# Antibody design against a DUF1801 domain-containing protein

The target was a DUF1801 domain-containing protein from Chloroflexota.

Target sequence: MTEARLEATFQALRELLVPFVSQLELEADDAAEYSLDTPHIQSNRKRLFFGAVRQASRYVSYHLMPVYTDPDLLDGISPQLRKRMQGKSCFNLREPDRELIDELRELTASAFERYREKGYLEPRPLT

Starting antibody Fv, with its heavy chain (HC) and light chain (LC) each numbered sequentially: VH: QVQLQQSRAELARPGASVKMSCKASGYSFTDYNMQWVKQRPGQALEWIGYINPYDGTSKNNQKFKDKATLTADKSSSTAYMQLSSLTSDDSAVYYCARFLRAGSYWGQGTTLTVSS VL: DIVLTQSPAILSVTPGDSVSLSCRASQSSYVFTHWYQQRSHESPRLLITYNAKLQSGIPSRFSGNGSGTDFTLNINSVETEDFGMYFCQQRRNNAITFGGGTKLEIK

Modelled complex:
Amino acid sequence: MTEARLEATFQALRELLVPFVSQLELEADDAAEYSLDTPHIQSNRKRLFFGAVRQASRYVSYHLMPVYTDPDLLDGISPQLRKRMQGKSCFNLREPDRELIDELRELTASAFERYREKGYLEPRPLT
Amino acid sequence: QVQLQQSRAELARPGASVKMSCKASGYSFTDYNMQWVKQRPGQALEWIGYINPYDGTSKNNQKFKDKATLTADKSSSTAYMQLSSLTSDDSAVYYCARFLRAGSYWGQGTTLTVSS
Amino acid sequence: DIVLTQSPAILSVTPGDSVSLSCRASQSSYVFTHWYQQRSHESPRLLITYNAKLQSGIPSRFSGNGSGTDFTLNINSVETEDFGMYFCQQRRNNAITFGGGTKLEIK
Repeated sequence: MTEARLEATFQALRELLVPFVSQLELEADDAAEYSLDTPHIQSNRKRLFFGAVRQASRYVSYHLMPVYTDPDLLDGISPQLRKRMQGKSCFNLREPDRELIDELRELTASAFERYREKGYLEPRPLT
Repeated sequence: QVQLQQSRAELARPGASVKMSCKASGYSFTDYNMQWVKQRPGQALEWIGYINPYDGTSKNNQKFKDKATLTADKSSSTAYMQLSSLTSDDSAVYYCARFLRAGSYWGQGTTLTVSS
Repeated sequence: DIVLTQSPAILSVTPGDSVSLSCRASQSSYVFTHWYQQRSHESPRLLITYNAKLQSGIPSRFSGNGSGTDFTLNINSVETEDFGMYFCQQRRNNAITFGGGTKLEIK
């Protein structure tokens, strides 16, 4: 697997998060990581994580915290995408597979709307 | 190339059941959910639900919860939809379709006519 | 549940006219709209994904735009093969919704 393929995968996955940055908090933006938190402050005094793309040595990991907290978001994802999951909220890709990227685009949008519905896009918890 | 070949037209009586098929070729059948869609003459498309052919799980639109049963056979790369307790409202063309971006690949449709 | 309202229900035009078909969602969200063409007695054909991405093999006279709740399919200089039904579609929480359709017919 070439380094160029992993870099293309990272950029394709990063682009799935970019549309949401204006409503979220950018925590990392470099060649190996693009990471977004919400403005919502948890009881442990840390911002609630939304999602990230991280370069690993042999794959790119795509993280979506909302699917961990609300697993019903995973209902109806393709078997092909489900096979890429590691743990409860991470998807590992080795190439910029167009169909998987498009599926993750839709899942990311659904995940973001779930957080909006729960009030996590506000700087402080809703009462 | 991807093909979805559906079973032939069905004629059924009210109260009966019918089972129609969608045979997939040109791709790994267990890698993608199979969608089902209803269209009555001159009307809009209605999503019925999907079947995950890898693990056999399915989800129906609530409207079709008690009407349609979705299954798949990995060994023949064939998805099935059974419609029960048929009424004239079930007379329609039924499509199978593959993919998350609905309708990238569609079967040719199976026409069901329910007549007394 | 999201409701997709397409307008007009029927659009009568002469070949060479340029037209816009509307799809309005009942709620604003980060939801993508996909557009299908269905000619008489045929299966639907995907034209546009993600509001604006033209599919391979679809003529460039078709285009899409929109955001929020308002989405549009444009046909620049309608040709005789373009007459038929057009449907918008959205997916939210893994449920699929189709609009009621717009019939494009010859005047």

Every structure and every effect on binding described here came from computation, and none was measured in an experiment.

## 1. HC Y32L, HC L100M and LC Y50R

The predicted affinity of the variant with HC Y32L, HC L100M and LC Y50R came out far behind that of the incumbent, the best design so far, which here was the starting antibody.

LC Tyr50, in CDR-L2, had rested against target Asp102, Arg105 and Glu106, hydrogen bonding to the Asp102 backbone and to Glu106. HC Tyr32 and HC Leu100 had only grazed the target. The variant yielded no reliable model of the complex, so its contacts were unknown. Arginine might have seemed suited to those acidic neighbours, but it removed a flat ring and brought positive charge near target Arg105. That was a plausible cause, although the three mutations could not be separated.

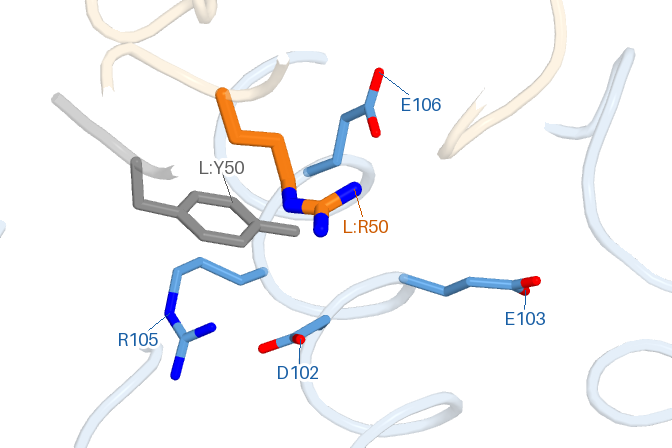
LC Y50R is shown with target Asp102, Glu103, Arg105 and Glu106, with the old side chain gray, the new one orange and the target's residues blue. Here and below, any dashes link polar atoms that lie close in one sampled model; some don't hold up in repeat predictions, and the text doesn't count them.

## 2. LC F32M

Our calculations indicated that LC F32M strongly disfavored complex formation relative to the incumbent.

LC Phe32, in CDR-L1, had lain against the helical target residues Arg105 and Glu106. Although charged at their tips, these side chains have hydrocarbon stems that a ring can cover. Methionine kept the hydrophobic character but was narrower and more flexible, and the antibody could no longer be placed with confidence. This single mutation suggested that hydrophobicity alone was insufficient here.

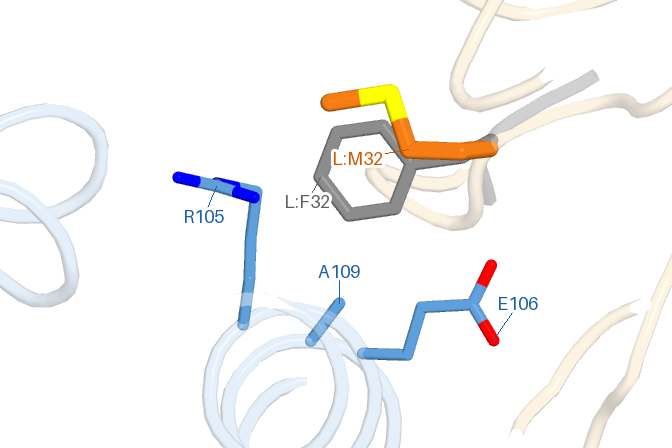
LC F32M is shown with target Arg105, Glu106 and Ala109.

## 3. LC F32L

Predicted affinity after LC F32L stood far below that of the incumbent.

Leucine is branched and less flexible than methionine, yet it too gave no dependable binding geometry. Neither aliphatic residue substituted for the ring that had covered target Arg105 and Glu106. The likeliest inference was that this patch called for a broad, flat aromatic face, and LC Phe32 stayed.

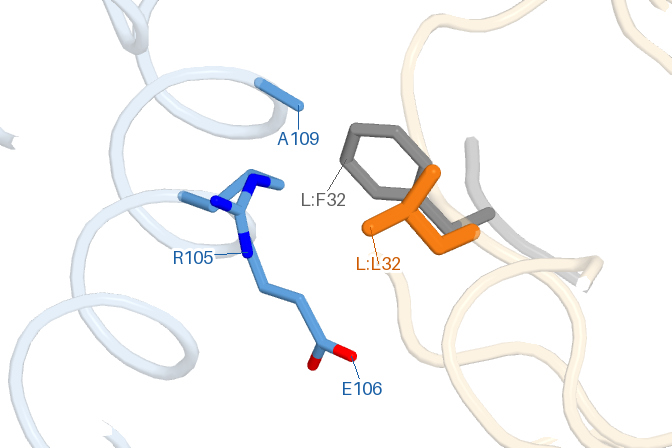
LC F32L is shown with target Arg105, Glu106 and Ala109.

## 4. HC Y50A, HC P53F and HC L100V

Set against the incumbent, the variant carrying HC Y50A, HC P53F and HC L100V came out far behind in computed affinity.

HC Tyr50, in CDR-H2, had covered target Gly76 and hydrogen bonded to its backbone. Glycine leaves a loop's main chain accessible, and alanine could neither reach as far nor offer a hydroxyl. HC Pro53 had made no persistent contact, though it may have shaped its own loop, and HC Leu100 had only brushed target Glu106. With no trustworthy complex to inspect, the loss could not be assigned to any one mutation.

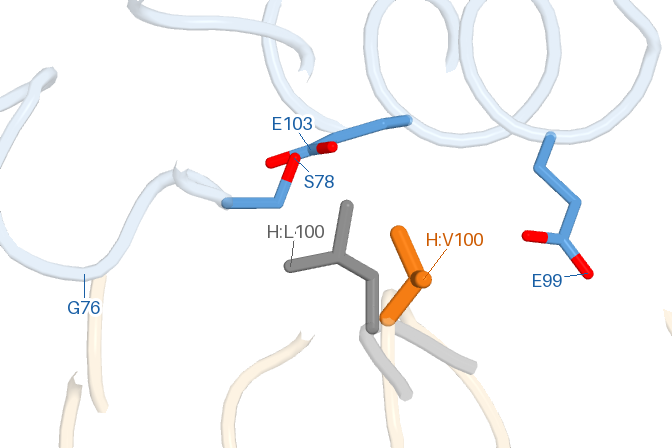
HC L100V is shown with target Gly76, Ser78, Glu99 and Glu103.

## 5. LC K53R

The calculations indicated that LC K53R favored complex formation, and this variant became the incumbent.

LC Lys53, in CDR-L2, had sat near the like charge of target Arg98 with no compensating partner. Arginine formed a salt bridge with target Asp102 and lay against Arg98, although it was now near the positive charge of Arg105 as well. Its flat guanidinium group can pair with a carboxylate while resting on another arginine, and these gains apparently outweighed the repulsion.

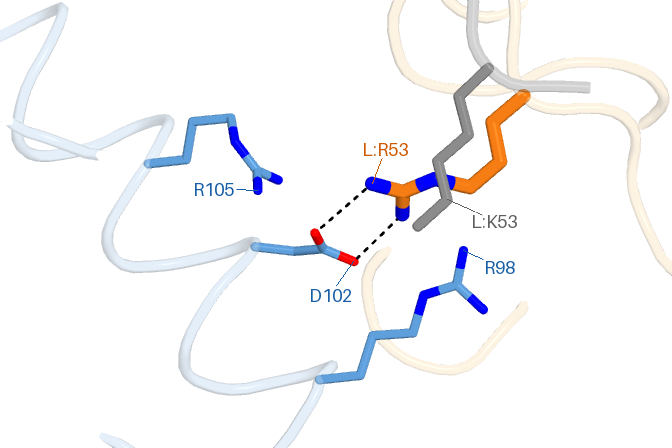
LC K53R is shown with target Arg98, Asp102 and Arg105.

## 6. HC T30N, HC N33E and LC S28G

After HC T30N, HC N33E and LC S28G, modelled affinity stood far below the incumbent's.

HC Asn33, in CDR-H1, had hydrogen bonded to the backbone of target Gly76 and Ile77. An asparagine amide can donate hydrogen bonds, whereas a charged glutamate can only accept them and is costly to bury. HC Thr30 and LC Ser28 had been marginal, just reaching target Pro79 and Glu113, respectively. This made HC N33E the natural suspect, but it was not tested alone and the variant's binding mode was unresolved.

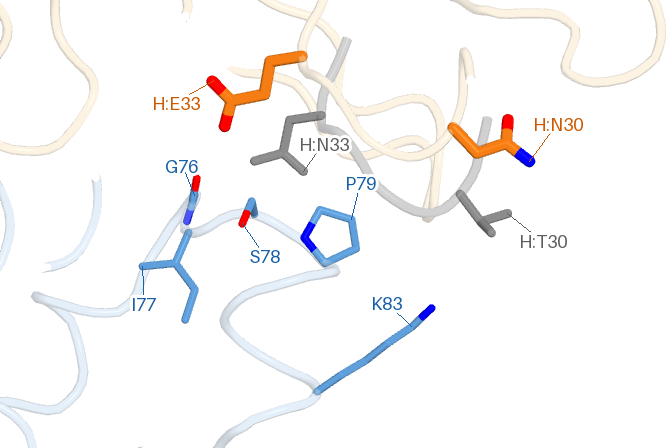
HC N33E and HC T30N are shown with target Gly76, Ile77, Ser78, Pro79 and Lys83.

## 7. HC D31S and LC N93E

The expected affinity of the variant combining HC D31S and LC N93E came out far behind the incumbent's.

HC Asp31, in CDR-H1, had formed a salt bridge with target Lys83 and a main-chain hydrogen bond with Gln80. Serine could in principle keep the latter, but not the charge pair. In CDR-L3, LC Asn93 had lightly touched target Leu73, Ser110 and Arg114, and glutamate added charge near an already acidic helix. Either change could have been responsible, and no credible complex emerged to distinguish them.

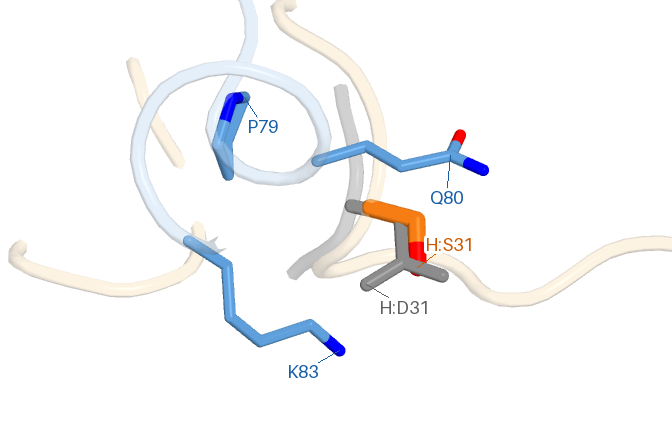
HC D31S is shown with target Pro79, Gln80 and Lys83.

## 8. HC R101A

By our calculations, HC R101A favored complex formation, and the variant replaced the incumbent.

HC Arg101, in CDR-H3, had pressed against target Glu103 and formed salt bridges with Glu103 and Glu106. Alanine gave these up and only skimmed target Glu99, so the contacts did not explain the gain. Perhaps the cost of confining and desolvating a long, charged side chain had exceeded its benefit. A salt bridge in a model was evidently no guarantee that a residue was helping.

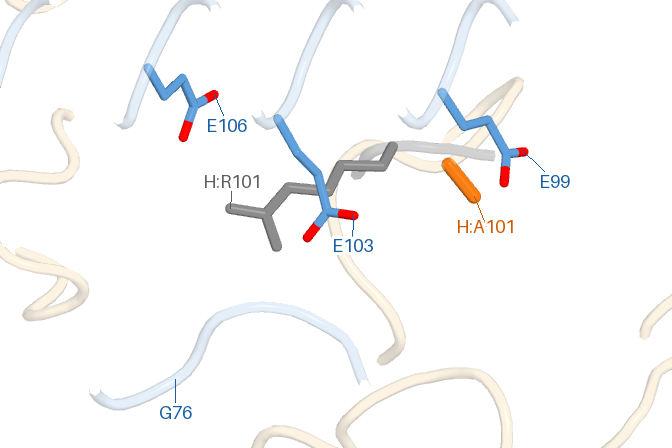
HC R101A is shown with target Gly76, Glu99, Glu103 and Glu106.

## 9. LC N94S

Predicted affinity after LC N94S stood about level with that of the incumbent, which was retained.

LC Asn94, in CDR-L3, had hydrogen bonded to the backbone of target Leu73 and leaned on Asp75 and Gly76. Serine lost that packing but bonded to the Asp75 backbone instead. Elsewhere, LC Tyr50 lost its hydrogen bond to target Glu106. Either small polar residue seemed able to find a main-chain partner along this loop.

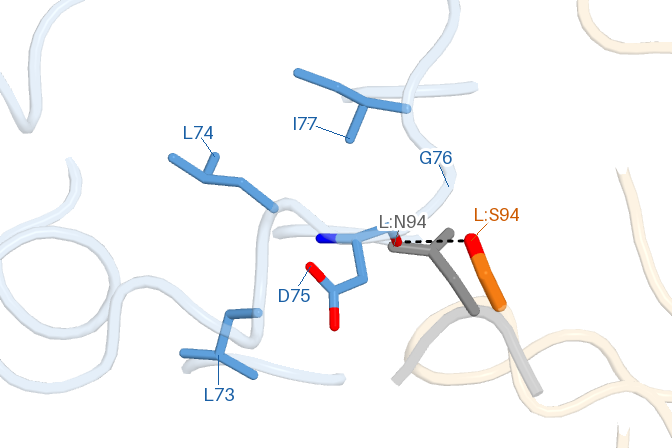
LC N94S is shown with target Leu73, Leu74, Asp75, Gly76 and Ile77.

## 10. HC A101L, LC Y30G and LC N93M

The variant with HC A101L, LC Y30G and LC N93M came out far behind the incumbent in computed affinity.

LC Tyr30, in CDR-L1, had contacted target Phe20 and Phe112 and hydrogen bonded to Gln23. Glycine removed the whole side chain and may have loosened the loop. LC Asn93 had shared a backbone hydrogen bond with target Ser110, and leucine at HC 101 restored bulk where trimming had just helped. The modelling settled on no convincing arrangement, leaving all three mutations under suspicion.

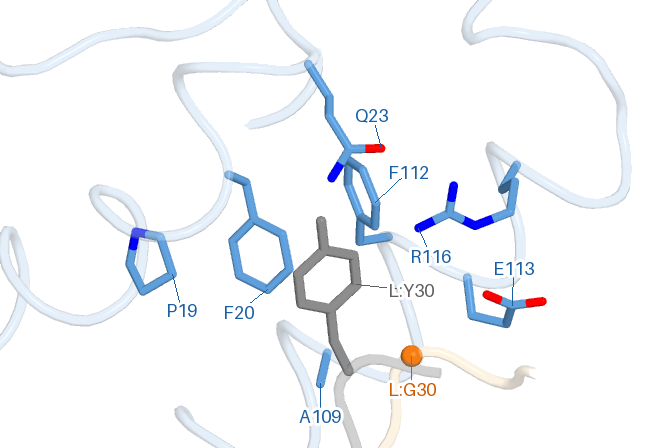
LC Y30G is shown with target Phe20, Gln23, Phe112 and Glu113, among other nearby residues.

## 11. HC D31E and LC V31F

Our calculations indicated that HC D31E and LC V31F together favored complex formation, and both entered the new incumbent.

HC Glu31 reproduced the aspartate's contacts with target Gln80 and its salt bridge with Lys83. In CDR-L1, LC Val31 had lacked any lasting contact, whereas phenylalanine spread across target Ala109, Ser110 and Glu113. The short alanine and serine side chains presumably left room for a ring to approach the helix. HC Leu100 also came to rest on target Glu99, and HC Ala101 on Glu106, while LC Tyr50 lost its hydrogen bond to Glu106. The contacts pointed toward LC Phe31, but this variant alone could not establish its share.

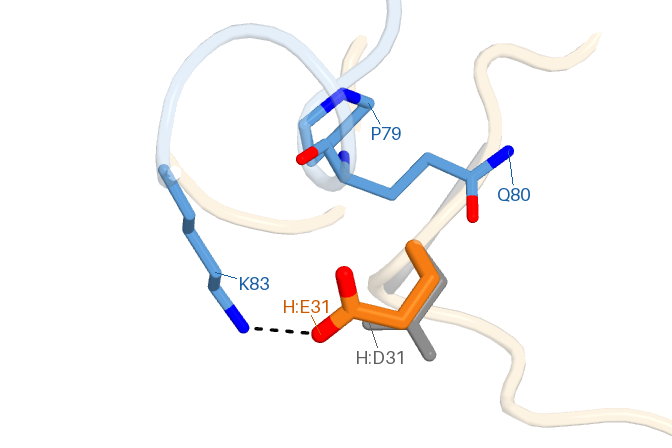
HC D31E is shown with target Pro79, Gln80 and Lys83.

## 12. HC E31D

Modelled affinity after the reversion HC E31D stood roughly level with the incumbent's, and HC Glu31 stayed.

Aspartate preserved the salt bridge with target Lys83 and the main-chain bond with Gln80, losing only the packing against Gln80. Either acid therefore served. Because LC Phe31 remained in place, this comparison indicated that LC V31F had supplied most of the preceding gain.

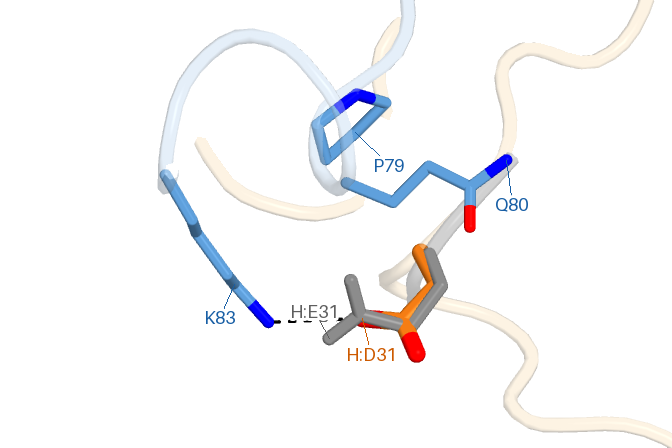
HC E31D is shown with target Pro79, Gln80 and Lys83.

## 13. HC Y50K, LC R53K and LC R91N

The predicted affinity of the variant bearing HC Y50K, LC R53K and LC R91N came out behind the incumbent's, so none was kept.

HC Lys50 maintained the tyrosine's packing and backbone hydrogen bond at target Gly76. LC Lys53 lost the salt bridge with target Asp102 while remaining near Arg98. In CDR-L3, LC Arg91 had bonded to the target Gly76 backbone, whereas asparagine lay against Glu106 and hydrogen bonded to it.

Elsewhere, HC Asn52 gained contact with target Pro79, but HC Glu31 lost its hold on Gln80 and LC Ser29 left Glu113. The decline may have reflected several small losses across the interface.

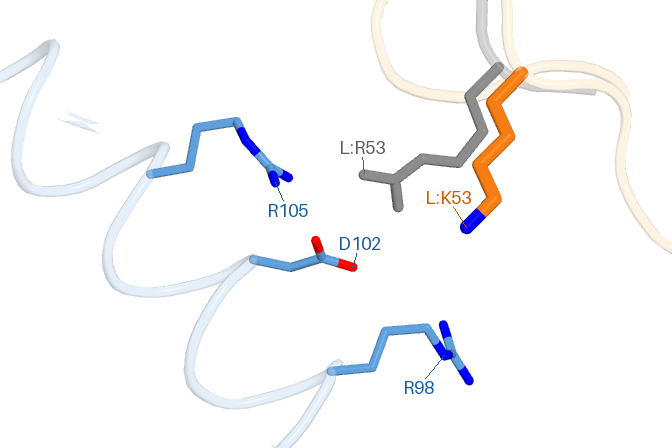
LC R53K is shown with target Arg98, Asp102 and Arg105.

## 14. LC Y30S, LC R91K and LC R92P

The calculations indicated that LC Y30S, LC R91K and LC R92P jointly favored complex formation, making this variant the incumbent.

LC Ser30 gave up the tyrosine's contacts with target Gln23 and Phe112. It still touched Phe20, kept a backbone hydrogen bond with Glu113 and added another through its hydroxyl. A large ring was thus dispensable here, at least in this combination.

LC Lys91 exchanged the arginine's bond to target Gly76 for packing against Glu106. LC Arg92, initially paired with target Glu117, by now had no stable partner, and proline just reached Ser110 while possibly stiffening CDR-L3. LC Phe32 gained contact with target Ala109, and HC Glu31 lost its packing on Gln80. The credit belonged to the three mutations as a set.

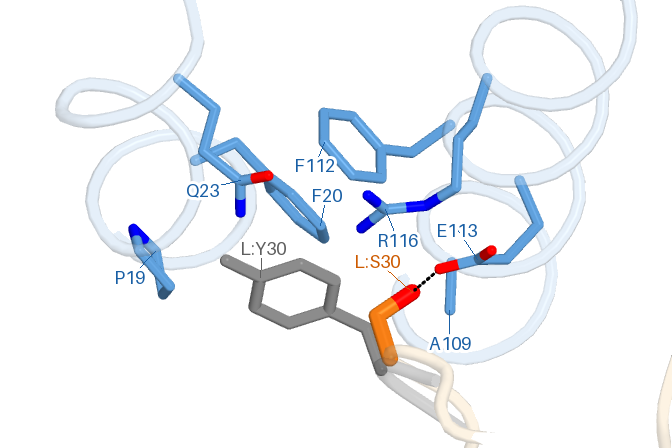
LC Y30S is shown with target Phe20, Gln23, Phe112 and Glu113, among other nearby residues.

## 15. HC Y32H, LC Y50W and LC R53K

After HC Y32H, LC Y50W and LC R53K, expected affinity stood about level with that of the incumbent, which remained unchanged.

HC His32 stayed against target Gln80 but lacked the tyrosine's hydrogen bond to Glu99. LC Trp50 still covered target Asp102, Arg105 and Glu106, without bonding to the Asp102 backbone. LC Lys53 made no sustained contact, losing both the arginine's salt bridge with target Asp102 and its proximity to like charges.

Both aromatic positions kept a ring, unlike in variant 1, suggesting that packing mattered more than these hydrogen bonds. The advantage of LC Arg53 either depended on context or was offset by the other mutations.

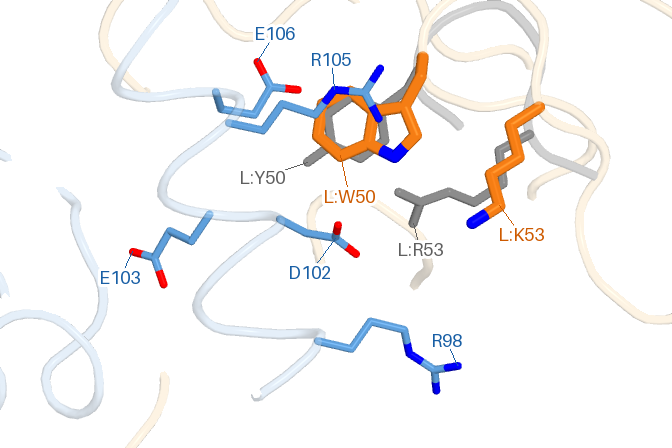
LC Y50W and LC R53K are shown with target Arg98, Asp102, Glu103, Arg105 and Glu106.

## 16. HC E31D

Set against the incumbent, the HC E31D variant came out about even in computed affinity and was not adopted.

Both acids bridged to target Lys83 and made the main-chain bond with Gln80. This time it was aspartate that also packed against Gln80, the reverse of variant 12. That contact came and went with little consequence, while the charge pair persisted.

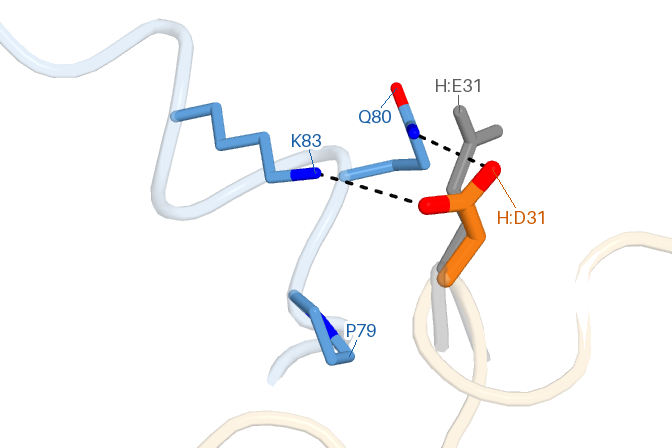
HC E31D is shown with target Pro79, Gln80 and Lys83.

## The resulting design and what the target wanted

The overall best was variant 14, which carried HC D31E and R101A with LC Y30S, V31F, K53R, R91K and R92P. Its predicted affinity was far above that of the starting antibody, and its interface was modelled with confidence.

Final sequence: VH: QVQLQQSRAELARPGASVKMSCKASGYSFTEYNMQWVKQRPGQALEWIGYINPYDGTSKNNQKFKDKATLTADKSSSTAYMQLSSLTSDDSAVYYCARFLAAGSYWGQGTTLTVSS VL: DIVLTQSPAILSVTPGDSVSLSCRASQSSSFFTHWYQQRSHESPRLLITYNARLQSGIPSRFSGNGSGTDFTLNINSVETEDFGMYFCQQKPNNAITFGGGTKLEIK

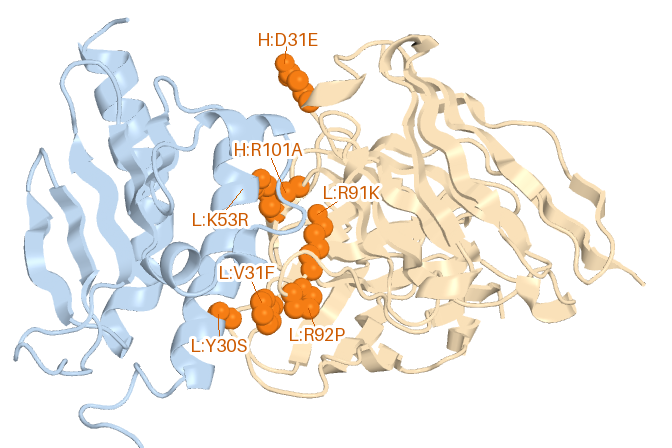
The whole final complex is shown with the target pale blue, the antibody pale orange and the side chains that differ from the start as orange spheres.

The predictions favored aromatic rings along the target helix from Asp102 to Glu113. The evidence was clearest for LC Phe32 over Arg105 and its neighbours, and for LC Phe31 over Ala109, Ser110 and Glu113. LC 50 appeared to accept tyrosine or tryptophan. Arginine at LC 53 was favored beside target Asp102, though not in every setting, and serine at LC 30, lysine at LC 91 and proline at LC 92 were favored as a group.

At the target loop around Gly76, the favored models used side chains that could hydrogen bond to backbone: HC Asn33, HC Tyr50 and asparagine or serine at LC 94. Just beyond it, they placed either acid at HC 31 opposite target Lys83 and a ring at HC 32 against Gln80.

The predictions argued most directly against methionine or leucine at LC 32 and against arginine at HC 101, where alanine did better despite the acidic surroundings. Arginine at LC 50, glutamate at HC 33, alanine at HC 50, serine at HC 31 and glycine at LC 30 also warranted caution, although each was tested only alongside other mutations.